Engineer: The target is a (2Fe-2S) ferredoxin domain-containing protein from Campylobacterales: MENRRFNTMGSEVVDGYVCKPKKLISDKPIMYFKTQIFLCDGERCSAANKNKELAAHLRELLKRMQLHTGKNRIKISRTNCFGACRFRQVAVVYENTKANGYLANNNIWLKNIHKYDMKKWESLFNDLSSNHALEGLEYEQIPMSELEDE

The starting nanobody is: QVQLVESGGGLVQAGGSLRLSCAASGSTSRIFAMGWYRQAPGKQRELVAAIIRNDNTKYADSVKGRFTISRGNAKNTVYLQMNSLSVEDTAVYYCAASTSYRFYVEDDEKEVDYWGQGTQVTVSS

Where do they meet?

Analyst: The binder's CDR loops cover target helices bearing Arg64, Met65, Glu122 and Asn126, plus loop residues such as Gln66. Numbering is sequential along each chain. All structures and effects on binding here are computed, not measured.

Engineer: What does asparagine in place of the binder's Arg53 do?

Analyst: Predicted binding is improved. In CDR2, arginine hydrogen-bonds to target Asn126 and Ser129; the compact amide bonds to Asn126 and Ser130, and may fit this polar patch more easily. Elsewhere, binder Ser100 gains a hydrogen bond to target Glu122, while binder Ser29 loses its bonds. This mutant becomes the reference, the design that further swaps build on.

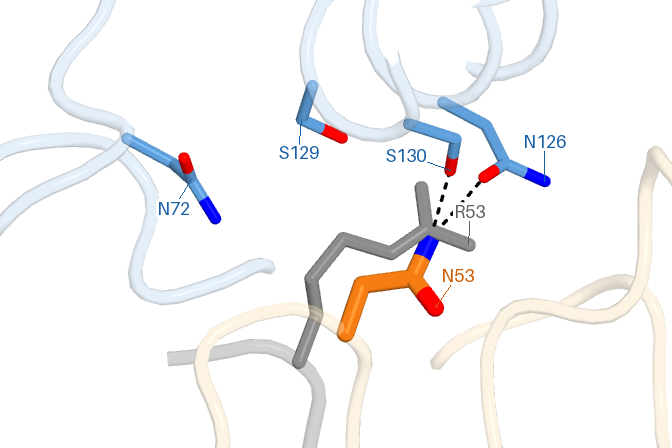
Asparagine (orange) in place of Arg53 (gray), with target Asn126, Ser129 and Ser130 (blue). Here and below, any dashes link polar atoms that lie close in one sampled model; the text counts only contacts that most of the models share.

Engineer: And arginine in place of Asn54, next door?

Analyst: Computed binding goes down sharply. Asparagine hydrogen-bonds to the backbone of target Gln66, whereas the mutant has no reliable placement. A long, charged side chain probably suits that close approach poorly.

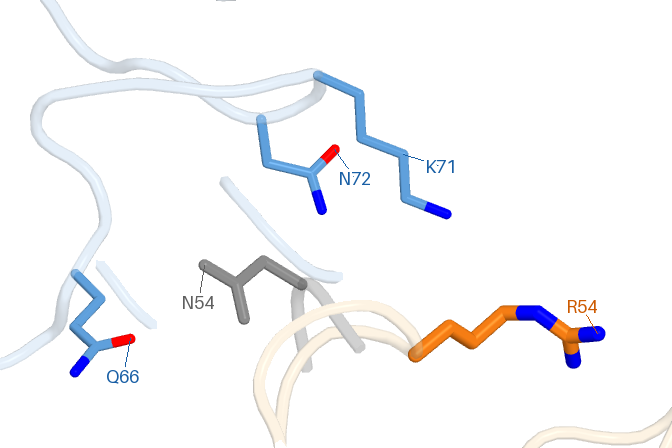
Arginine in place of Asn54, overlaid on the reference pose, with target Gln66, Lys71 and Asn72.

Engineer: What about glycine in place of Asp55, asparagine in place of Lys58, methionine in place of Phe103 and alanine in place of Glu111?

Analyst: Predicted binding is essentially unchanged, so the reference stays. Asp55 in CDR2 gives up its salt bridge to target Lys71, which appears dispensable. The other positions make no lasting contact before or after.

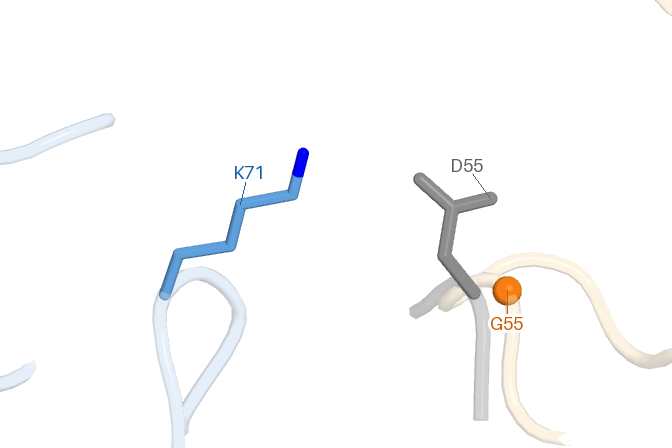
Glycine in place of Asp55, with target Lys71.

Engineer: Tyrosine in place of Phe32, alanine in place of Ser100 and isoleucine in place of Val105?

Analyst: The calculation strongly disfavors them. In the reference, CDR1's Phe32 rests against target Met65 and Asn126, while CDR3's Ser100 bonds to target Glu122 and Val105 grazes target Arg64. Alanine lacks the bonding hydroxyl, but the mutant's pose is uncertain and no single swap can be blamed.

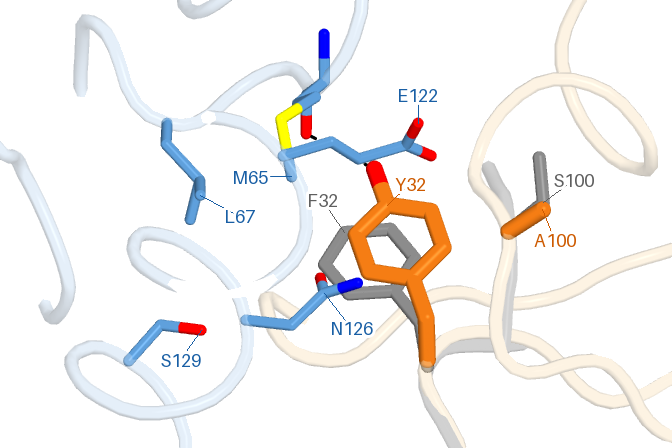
Tyrosine in place of Phe32 and alanine in place of Ser100, with target Met65, Glu122 and Asn126.

Engineer: Methionine in place of Asp55, arginine in place of Ser100 and histidine in place of Arg102?

Analyst: That is a far poorer predicted binder, with no dependable pose. Losing the bridge to target Lys71 is tolerated in the earlier mutant, so suspicion falls on Ser100 and Arg102, which hold target Glu122 by hydrogen bond and salt bridge.

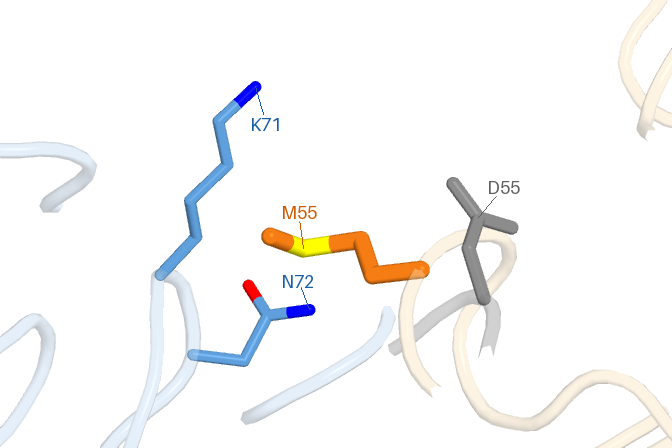
Methionine in place of Asp55, with target Lys71 and Asn72.

Engineer: How about threonine in place of Phe32, tyrosine in place of Asn53, threonine in place of Asn54 and glutamine in place of Tyr101?

Analyst: The modelled interface deteriorates badly, leaving no clear pose. The swaps remove aromatic rings from around target Met65, along with amides that bond to target Asn126, Ser130 and Gln66. Any of these losses could matter.

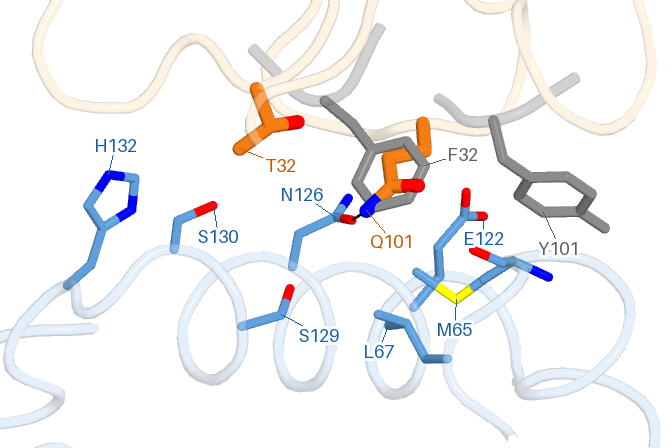
Glutamine in place of Tyr101 and threonine in place of Phe32, with target Met65, Glu122 and Asn126.

Engineer: Leucine in place of Ile52?

Analyst: Computed binding goes up, making this the reference. Both isomers lie against target Gln66, but binder Phe32 now also touches target Leu67, and binder Asn54 meets target Asn72. Moving the side chain's branch point may let CDR2 settle differently.

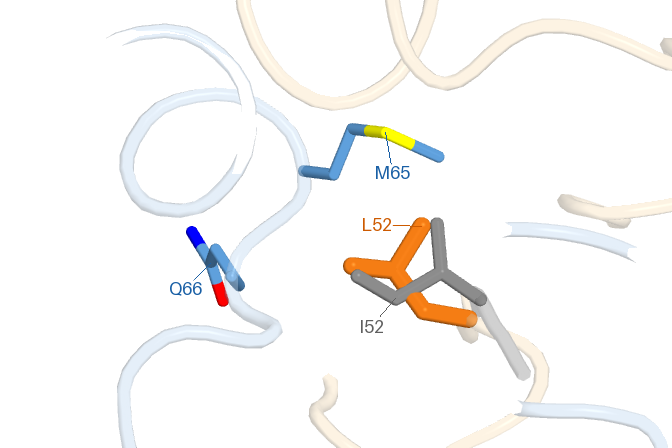
Leucine in place of Ile52, with target Met65 and Gln66.

Engineer: Arginine in place of Asn53, leucine in place of Arg102 and threonine in place of Val105?

Analyst: Predicted binding is greatly reduced, and the placement is unreliable. Asn53 bonds to target Ser129 and Ser130 in the reference, and Val105 only brushes target Arg64. Since the starting design accommodates Arg53, leucine's inability to form a salt bridge with target Glu122 is a plausible cause, though not isolated.

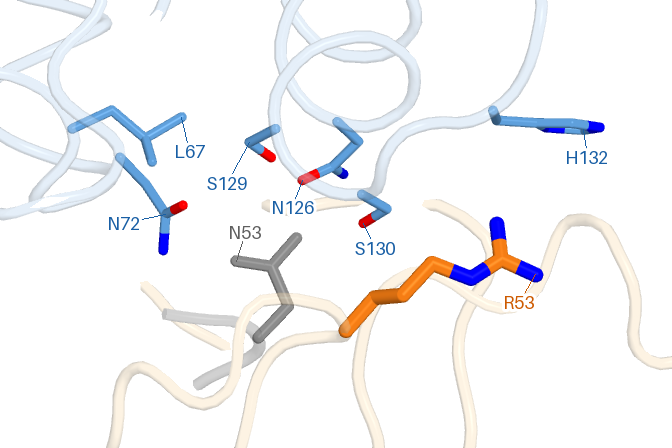
Arginine in place of Asn53, with target Asn126, Ser129 and Ser130.

Engineer: Valine in place of Leu52, glycine in place of Asp55 and serine in place of Arg102?

Analyst: This mutant is heavily disfavored by the calculation and has no convincing pose. Gly55 is tolerated earlier, so the likelier causes are valine's shorter reach toward target Gln66 or the loss of charge beside target Glu122.

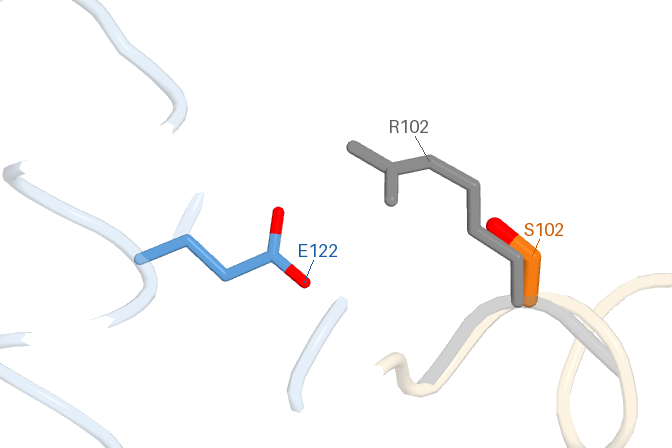
Serine in place of Arg102, overlaid on the reference pose, with target Glu122.

Engineer: What of tyrosine in place of Asn56, methionine in place of Phe103, aspartate in place of Val105 and glycine in place of Asp107?

Analyst: The modelled interface improves, and all four enter the reference. In CDR2, Tyr56 leans on target Gln66, replacing a hydrogen bond. In CDR3, Asp105 turns a marginal contact with target Arg64 into a salt bridge. Positions 103 and 107 have no steady contact either way. The ring and the charge pairing may outweigh contacts lost with target Leu67, Asn72 and Ser129.

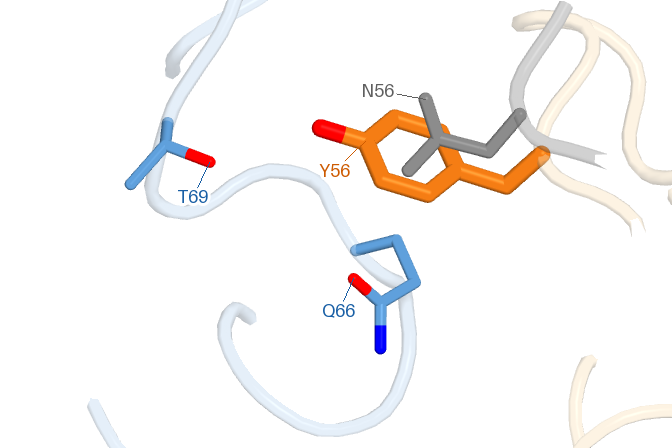
Tyrosine in place of Asn56, with target Gln66 and Thr69.

Engineer: Valine in place of Tyr101?

Analyst: Computed binding stays about level, and the swap is not kept. This CDR3 tyrosine lies against target Leu61, Arg64, Met65 and Glu122. Valine retains the packing against Arg64 and Met65 and the backbone hydrogen bond to Glu122, which apparently suffices.

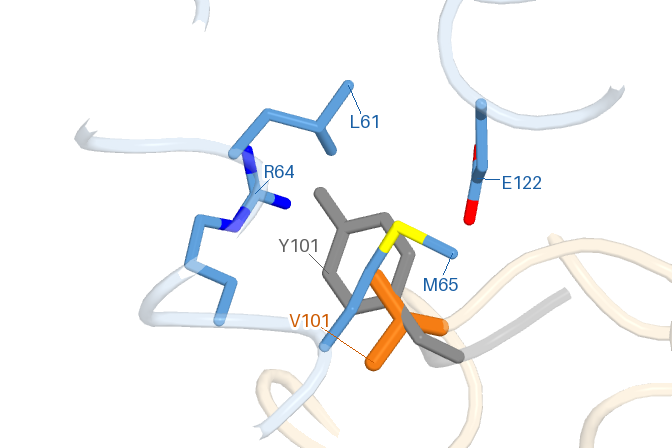
Valine in place of Tyr101, with target Leu61, Arg64, Met65 and Glu122.

Engineer: Leucine in place of Ser29, in CDR1?

Analyst: Predicted binding is about the same, so serine stays. A backbone hydrogen bond to target His132 gives way to packing against that residue, seemingly an even trade.

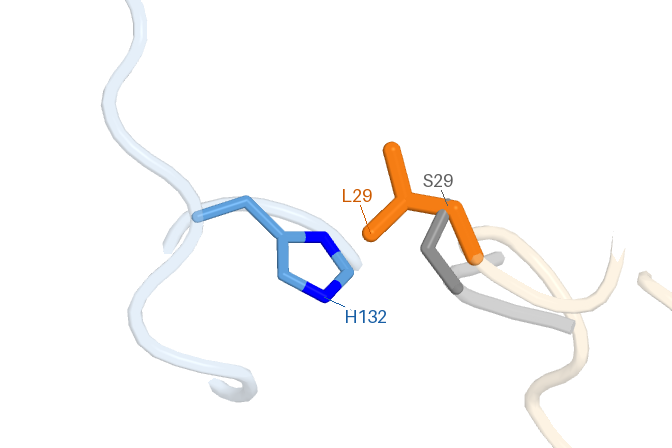
Leucine in place of Ser29, with target His132.

Engineer: Tryptophan in place of Tyr101?

Analyst: It makes a much poorer predicted binder, without a trustworthy pose. Tyrosine and valine both fit beside target Arg64 and Met65, so the larger indole is probably too bulky.

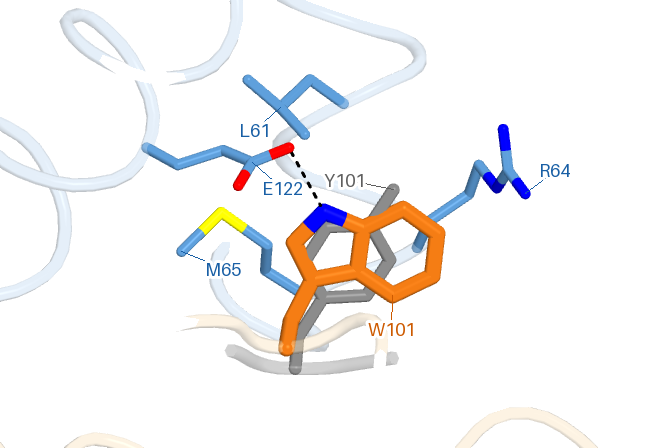
Tryptophan in place of Tyr101, with target Leu61, Arg64, Met65 and Glu122.

Engineer: Threonine in place of Ala33, valine in place of Tyr101 and alanine in place of Glu111?

Analyst: The combination is favored by the calculation and becomes the reference. Val101 behaves as before, and positions 33 and 111 make no stable contact. Binder Asn53 gains a hydrogen bond to target Asn126, and binder Asn54 bonds to the backbone of target Met65. Valine alone is neutral and also brings that backbone bond, so its companions may help indirectly; the contacts do not show how.

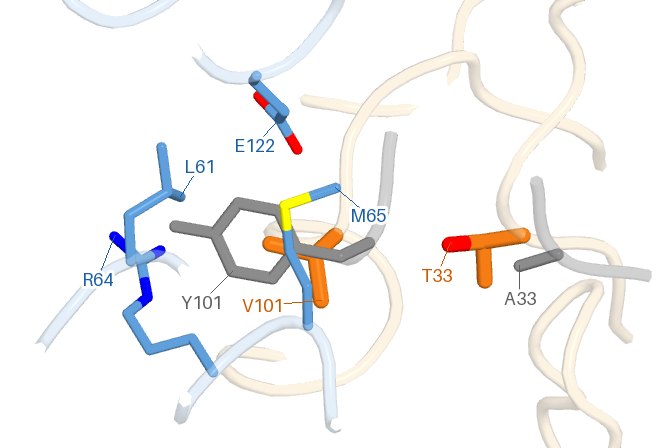
Valine in place of Tyr101 and threonine in place of Ala33, with target Arg64, Met65 and Glu122.

Engineer: Tyrosine in place of Phe32, aspartate in place of Leu52, isoleucine in place of Tyr56 and proline in place of Asp105?

Analyst: Computed binding falls steeply. The pose shifts, with Tyr32 leaving target Met65 and bonding to target Asp127 and His132. Positions 52 and 56 lose target Gln66, and proline forfeits the bridge to target Arg64. The new bonds apparently cannot compensate.

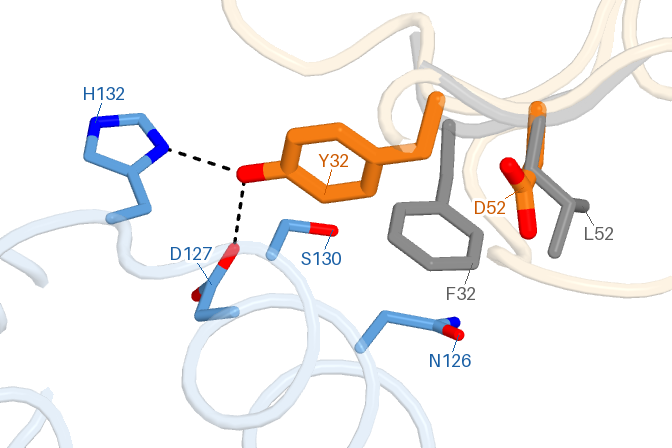
Tyrosine in place of Phe32 and aspartate in place of Leu52, with the reference overlaid on the mutant's pose beside target Asn126, Asp127, Ser130 and His132.

Engineer: Which design is best overall?

Analyst: The current reference, a far better predicted binder than the start, with a confidently modelled interface. It carries Thr33, Leu52, Asn53, Tyr56, Val101, Met103, Asp105, Gly107 and Ala111: QVQLVESGGGLVQAGGSLRLSCAASGSTSRIFTMGWYRQAPGKQRELVAAILNNDYTKYADSVKGRFTISRGNAKNTVYLQMNSLSVEDTAVYYCAASTSVRMYDEGDEKAVDYWGQGTQVTVSS

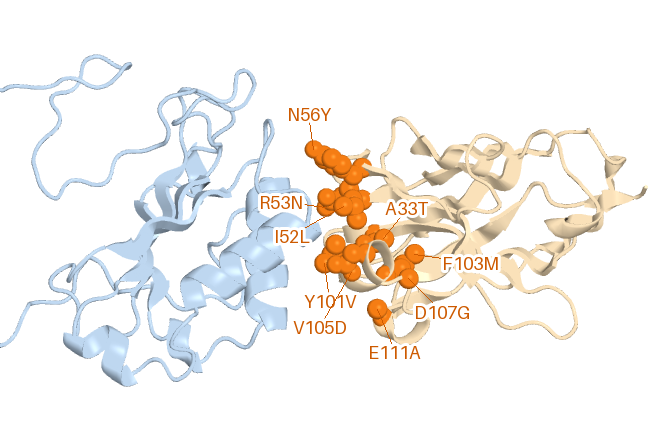
The final complex, with the target pale blue, the binder pale orange and side chains that differ from the start as orange spheres.

Engineer: What does this target want from a binder?

Analyst: The predictions favor nonpolar packing along target Arg64, Met65 and Gln66, supplied by binder Phe32, Leu52, Tyr56 and valine or tyrosine at 101. They favor compact hydrogen-bonding groups nearby: binder Asn53 for target Asn126 and Ser130, Asn54 for the target backbone, and Ser100 for target Glu122. Complementary charges complete the modelled site, with binder Asp105 facing target Arg64 and the never-varied Arg30 facing target Asp127 and Glu138.

They disfavor arginine at binder position 54 and tryptophan at 101. Keeping Arg102 also looks prudent: every mutant replacing it has much lower predicted binding, although each carries other swaps and its salt bridge is not among the final contacts.